Substitutions in a nanobody against a PAS/PAC sensor hybrid histidine kinase

Target, the Burkholderiaceae kinase or possibly one domain of it: MTTVLFVDDHQDAADSLSAIATALGHHSAVAYDGASAVRLAAETAFDLIFLDVSLPDEDGRDTCERIRVGASQNATVIALTGYAEIRGTQEMQKFDDCFIKPLDIDELESLLNGRG

Starting nanobody, numbered sequentially along the chain: EVQLVESGGGLVEAGGSLRLSCVASGLTFSNYVMAWFRQVPGQEREFVSHISRLGNVTYYADSVKGRFTISRDNAKNAMYLQMNELKPDDTAVYYCAAASVSSRYSDEPELYDFWGQGTQVTVSS

Predicted complex (target, then binder):
Amino acid sequence: MTTVLFVDDHQDAADSLSAIATALGHHSAVAYDGASAVRLAAETAFDLIFLDVSLPDEDGRDTCERIRVGASQNATVIALTGYAEIRGTQEMQKFDDCFIKPLDIDELESLLNGRG
Amino acid sequence: EVQLVESGGGLVEAGGSLRLSCVASGLTFSNYVMAWFRQVPGQEREFVSHISRLGNVTYYADSVKGRFTISRDNAKNAMYLQMNELKPDDTAVYYCAAASVSSRYSDEPELYDFWGQGTQVTVSS
Repeated sequence: MTTVLFVDDHQDAADSLSAIATALGHHSAVAYDGASAVRLAAETAFDLIFLDVSLPDEDGRDTCERIRVGASQNATVIALTGYAEIRGTQEMQKFDDCFIKPLDIDELESLLNGRG
Repeated sequence: EVQLVESGGGLVEAGGSLRLSCVASGLTFSNYVMAWFRQVPGQEREFVSHISRLGNVTYYADSVKGRFTISRDNAKNAMYLQMNELKPDDTAVYYCAAASVSSRYSDEPELYDFWGQGTQVTVSS
């Protein structure tokens, strides 16, 4: 069982991934912006965080740095990005891994179970 | 200078197994998606498998699924391909490839930044 946070400003996307994680037997939470993500990650020590790089209030890379100084500092942080954002950038080095949206169920299951 | 060096190829009878290795230098290995491609002379490179930066998400071409297993050891700067139940149709030069974080979906060779020299795998009937 993994305690996971999904951070995406597209609420249906975040909620869908959270529902799948819960159906697979994991504890999950959602946040729809960077400030909420940092607050939740400070209140709960998450094992795994899926973090959209393009958030409405701040850059997801900055959100990642803020998470790393709190209760979830040891979380695995996975960037979720659009195809264009990924190409040719080295800024994704702050994240532990990176996947292009949308994340499919097989990818999600592998990431949730690989945390063991 | 980035180098990817494959090893472990050779001649094997059908039904046999081989384990390929790819050792990387000149890059921060954990920042790259790693892949195996293969090529038969006169044909385009064919996608075989790729693996995410952390190593826990893997992808396989349908032709090798269930027979081949990709893995990586980021502490050793190495990627592996365990090839079981080999068939004559698996005969090819196998290439190690590396892409920046942006290419993990791609089975297209053009999206890979660095390539090894290749290692020959020959499966006899």

All structures and binding effects here are computed, and only experiments could confirm them.

Step 1. The parent, or best design so far, is the starting nanobody. Its CDR2 residue R53 hydrogen-bonds to target F95 and D97, N56 grazes target D97, S110, L111 and G114, and S100 in CDR3 has no stable contact. What does R53Q+N56R+S100A do? Prediction: The modelled interface deteriorates sharply, and the parent stays. No reliable pose emerges, so the responsible substitution cannot be identified.

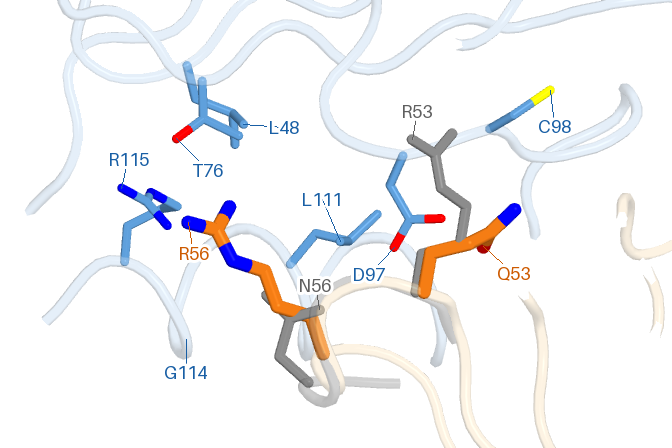
N56R and R53Q overlaid on the parent's pose near target D97, C98 and L111, with old side chains gray, new ones orange and target residues blue. These views use one predicted model apiece and draw its polar contacts as dashes; the description keeps to bonds found in a majority of the models.

Step 2. What if N56R+S100A is made alone, changing two residues with little target contact and leaving R53 intact? Prediction: Again the modelled interface deteriorates sharply, with no dependable pose, and the parent stays. R53Q is therefore not needed for the loss, which the sparse original contacts do not explain.

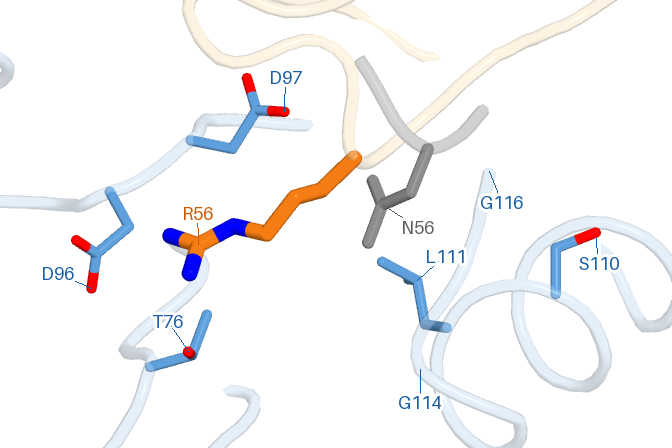
N56R near target D97, S110, L111 and G114.

Step 3. L54 in CDR2 rests against target D96 and D97, with a backbone hydrogen bond to D97. In CDR3, R104 brushes target E107 and Y105 lies against target I100. How does L54I+R104S+Y105D fare? Prediction: The modelled interface deteriorates greatly, leaving the pose uncertain and the parent in place. Replacing an aromatic ring with a charge beside nonpolar I100 may contribute.

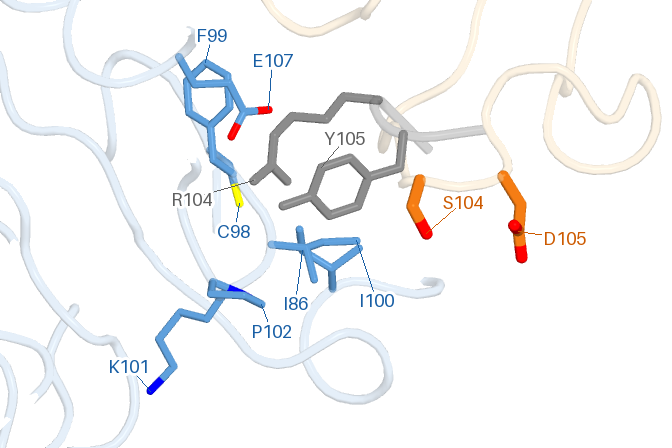
R104S and Y105D overlaid on the parent's pose near target I100 and E107.

Step 4. Binder R53 bonds to the target's F95 backbone and to D97, while binder L111 in CDR3 only skims target Y83 and R87. What follows from R53S+L111I? Prediction: A large deterioration of the modelled interface leaves the parent unchanged. No pose is trustworthy, but serine is probably too short to reach F95 as arginine does.

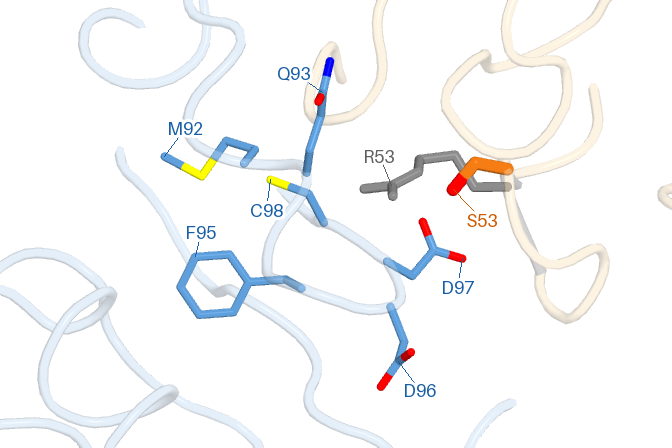
R53S overlaid on the parent's pose near target F95, D96 and D97.

Step 5. Consider R53 again, with CDR3 residues S102 and R104, which lightly touch target I100 and E107 respectively. What is the effect of R53K+S102R+R104K? Prediction: The modelled interface deteriorates severely, without a settled pose, and the parent remains. Keeping positive charge at 53 and 104 is not enough here; the bulk added at 102 may also crowd the target.

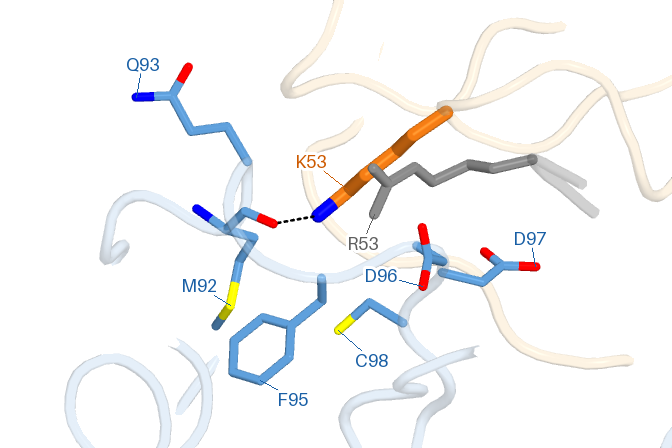
R53K near target M92, F95 and D97.

Step 6. Binder S102 grazes target I100, and Y105 packs against it. How does the complex respond to S102G+Y105T? Prediction: The modelled interface deteriorates sharply, so the parent stays. The pose is unresolved, though shrinking both side chains plausibly removes nonpolar cover from I100.

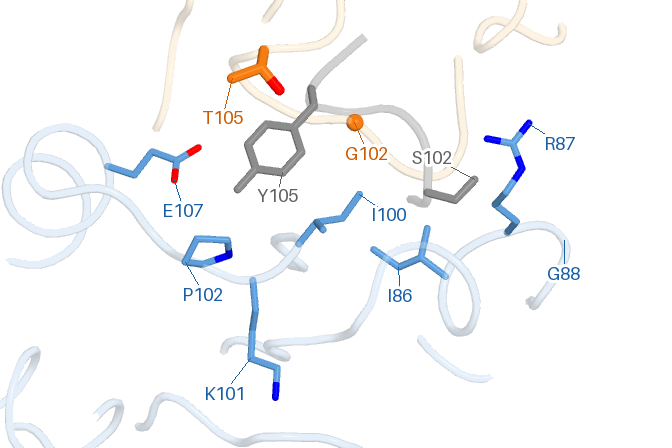
S102G and Y105T overlaid on the parent's pose near target I100 and P102.

Step 7. In CDR2, S52 hydrogen-bonds to target D97 and lies against F99, while Y59 hydrogen-bonds to and packs against E107 on a target helix. What does S52N+Y59V do? Prediction: The modelled interface deteriorates, no firm pose is found, and the parent is kept. Valine's side chain cannot donate a hydrogen bond, and asparagine may fit poorly in serine's space.

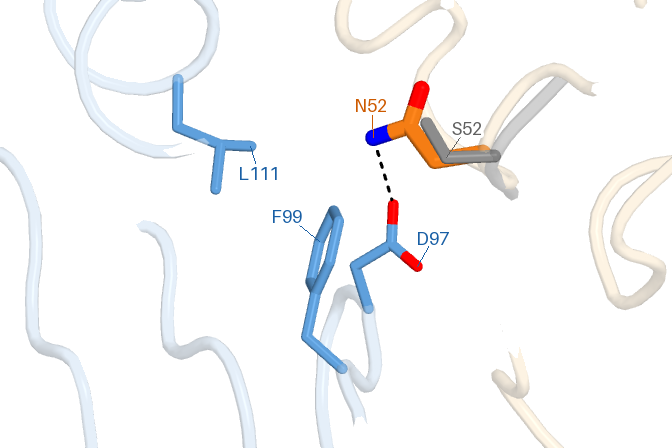
S52N near target D97, F99 and L111.

Step 8. V57 in CDR2 sits against target F99 and L111, R53 bonds to target F95 and D97, and S102 brushes target I100. What comes of R53Q+V57H+S102Y? Prediction: The parent stays, as the modelled interface deteriorates greatly and yields no reliable pose. Polar histidine may suit the hydrophobic patch less well than valine, and tyrosine may be too large at 102.

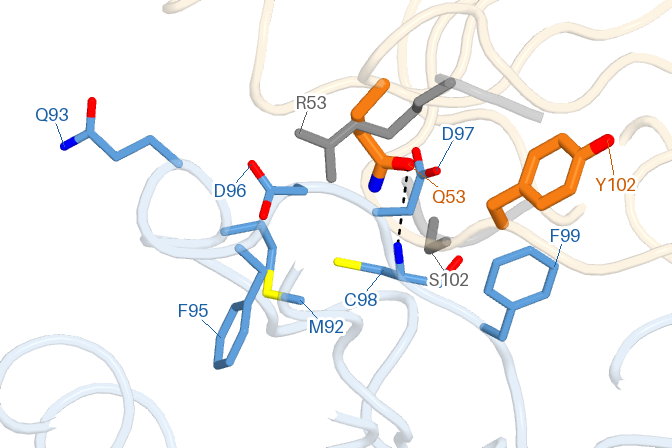
R53Q and S102Y near target F95, D97, C98 and F99.

Step 9. R53 holds the target at F95 and D97, and N56 lies loosely by target L111 and G114. How does R53N+N56R fare? Prediction: The modelled interface deteriorates sharply and the parent remains. The pose is again undetermined; asparagine probably lacks arginine's reach at 53, but both earlier variants carrying N56R also lost ground.

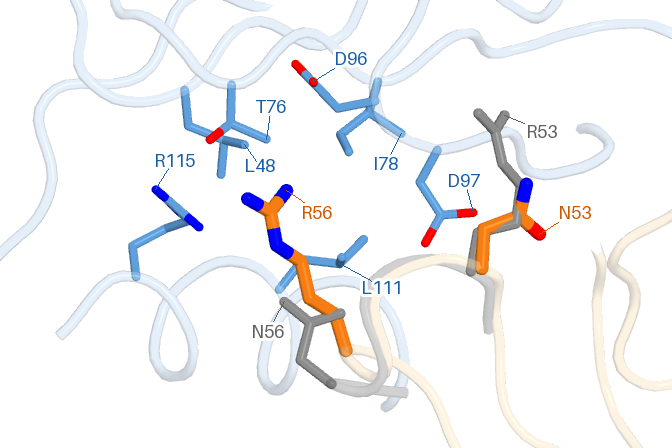
N56R and R53N overlaid on the parent's pose near target D96, D97 and L111.

Step 10. V33 in CDR1 has no lasting target contact, and N56 has only glancing ones. What does V33A+N56R do? Prediction: The modelled interface improves greatly, and this design becomes the parent. R56 hydrogen-bonds to the backbone of target L111 and packs against L111 and G114, where a target helix ends, a setting that can suit arginine's long hydrogen-bond donor. A33 still makes no steady contact. Since N56R fared badly in every variant retaining V33, alanine may help indirectly by letting the loops settle, although neither substitution is tested alone.

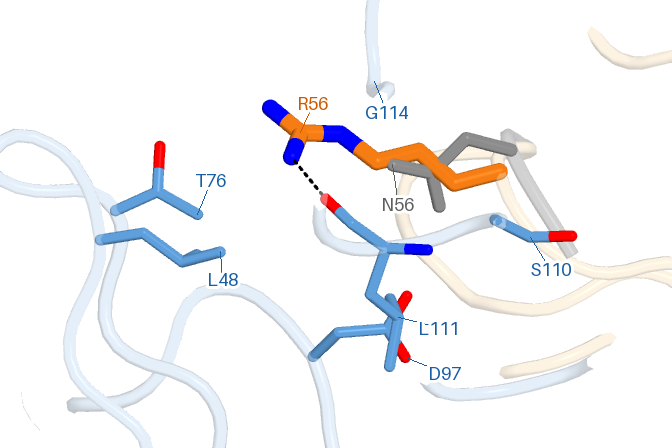
N56R near target S110, L111 and G114.

Step 11. In the new parent, R53 hydrogen-bonds to the backbone of target M92 and F95, and both R53 and L54 bond to target D97 through their own backbones. What is the effect of R53Q+L54I? Prediction: The modelled interface is essentially unchanged, and the parent stays. Q53 bonds to the target's D96 backbone instead, I54 keeps leucine's packing on D96 and D97, and both bonds to D97 survive. These main-chain bonds probably explain the tolerance.

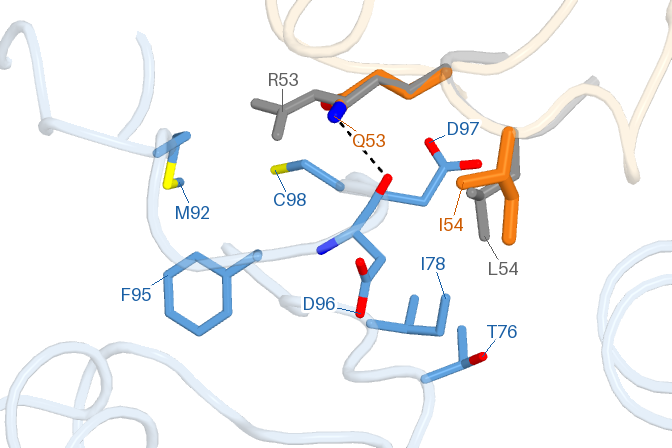
R53Q and L54I near target M92, F95, D96 and D97.

Step 12. R53 has those same contacts, and S100 now brushes target T89 and C98. How does R53Q+S100A compare? Prediction: The modelled interface holds about level, so the parent is retained. Q53 again bonds to target D96 and D97, A100 grazes target C98, and binder V101 gains packing on target I86. The gains and losses seem to balance.

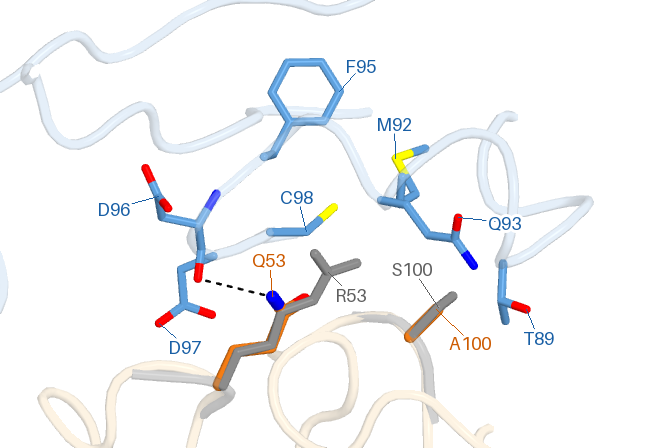
R53Q and S100A near target T89, D96, D97 and C98.

Step 13. L54 packs against target D96 and D97, and S100 skims target T89 and C98. What about L54I+S100A? Prediction: There is no appreciable change in the modelled interface, and the parent stays. I54 preserves leucine's contacts, as its similar size suggests it might. A100 settles against target T89 and binder Y105 against target Y83, without a net benefit.

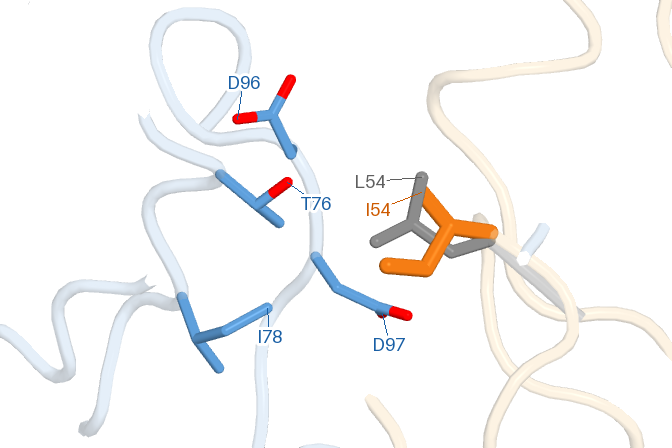
L54I near target I78, D96 and D97.

Step 14. S103 in CDR3 rests on target I100, while R53 and S100 are as in step 12. What does R53Q+S100A+S103G do? Prediction: The modelled interface improves, making this the parent. Q53 bonds to target D96 and D97, A100 packs on target T89, and V101 on target I86. G103 only brushes target F99 and E107. S103G is the sole difference from step 12, so it accounts for the gain in this background, perhaps because glycine's flexibility lets CDR3 seat better.

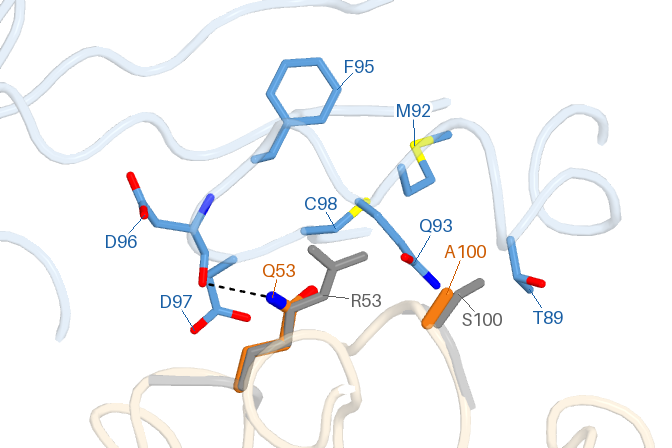
R53Q and S100A near target T89, F95, D96 and D97.

Step 15. Q53 now bonds to target D96 and D97, and A100 lies against target T89. What follows from Q53R+A100K? Prediction: The modelled interface improves, and the variant becomes the parent. R53 regains its bonds to the target's M92 and F95 backbone, while K100 only grazes target I86, Q90 and C98. Added positive charge may suit this acidic target, but the two contributions cannot be separated, and glutamine served about equally well at 53 in steps 11 and 12.

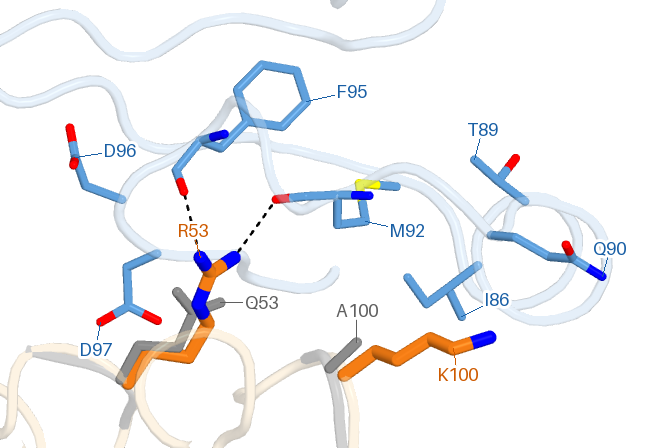
Q53R and A100K near target I86, Q90, M92, F95 and D97.

Step 16. N31 in CDR1 packs against target Q93, S52 engages target D97 and F99, and G103 lightly touches target F99 and E107. How does N31K+S52N+G103V fare? Prediction: The modelled interface deteriorates sharply, with no credible pose, and the parent stays. Branched valine may restrict the loop where glycine helped, and S52N also featured in the loss at step 7.

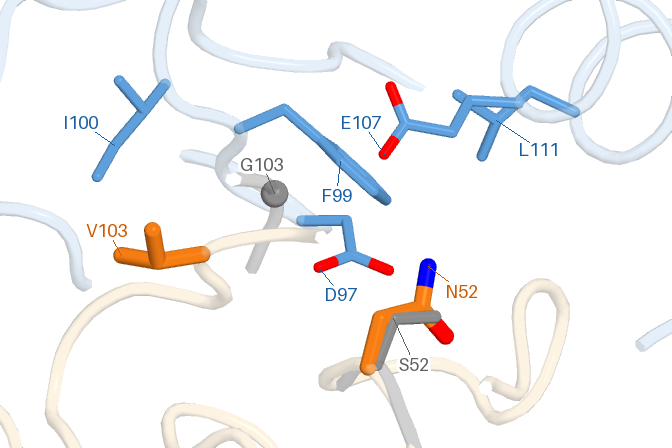
G103V and S52N overlaid on the parent's pose near target D97, F99 and E107.

Step 17. L54 contacts target D96 and D97, R56 bonds to target L111 and packs on L111, G114 and R115, and Y59 bonds to target E107. What does L54R+R56Q+Y59H do? Prediction: The modelled interface deteriorates, and the parent stands. R54 gains a salt bridge with target D96 and a bond to the G116 backbone, and H59 keeps tyrosine's contacts. However, positions 53 and 54 both lose their backbone bonds to target D97, and Q56 loses the L111 bond and R115 packing. Those losses probably outweigh the new charge pair.

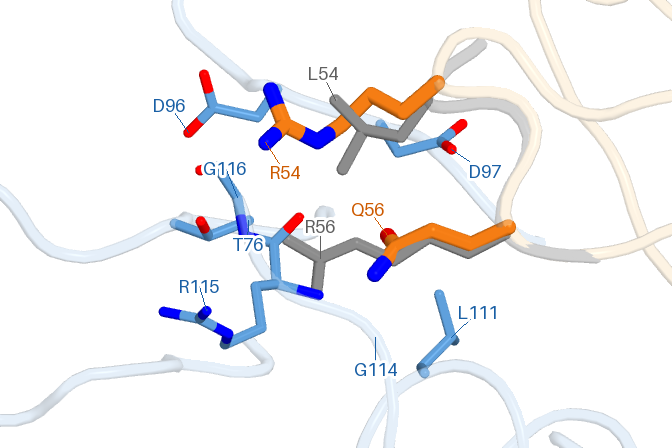
R56Q and L54R near target D96, D97, L111 and G116.

The best design comes from step 15 and carries V33A+N56R+S100K+S103G. Its modelled interface is confidently placed and greatly improved over the start.

Final sequence: EVQLVESGGGLVEAGGSLRLSCVASGLTFSNYAMAWFRQVPGQEREFVSHISRLGRVTYYADSVKGRFTISRDNAKNAMYLQMNELKPDDTAVYYCAAAKVSGRYSDEPELYDFWGQGTQVTVSS

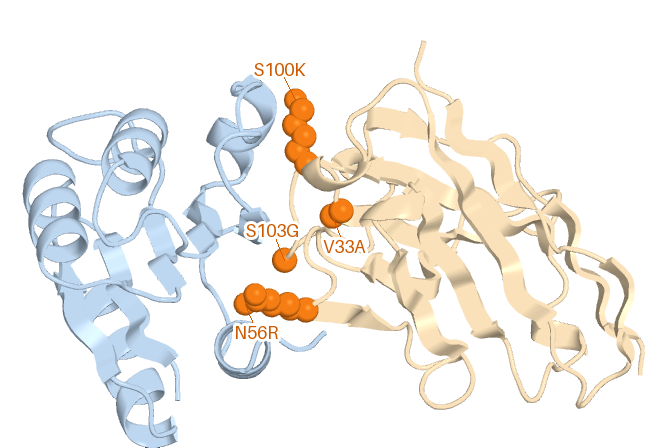
The final complex, with the target pale blue, the binder pale orange and side chains that differ from the start as orange spheres.

The predictions favor a binder that grips the target strand from D96 to I100 with both CDR2 and CDR3. In CDR2, that means a small hydroxyl at 52 and backbone bonds from 53 and 54 to target D97, with arginine or glutamine at 53 and leucine or isoleucine at 54. They also favor arginine at 56 accompanied by alanine at 33, a compact nonpolar residue at 57 against target F99 and L111, and a hydrogen-bond donor at 59 for target E107.

In CDR3, the favored design has lysine at 100 and glycine at 103. Its V101 packs against target I86, C98 and I100, and its small S102 forms backbone-to-backbone bonds with target C98 and I100. Binder Y105 and L111 cover target Y83, while the backbone of binder E110 bonds to target R87.

The predictions discourage trading the D97 backbone bonds for a salt bridge, using R56 while retaining V33, enlarging 52, 102 or 103, and removing the ring at 105. These warnings rest on combined substitutions, mostly without a reliable pose, so each is tentative.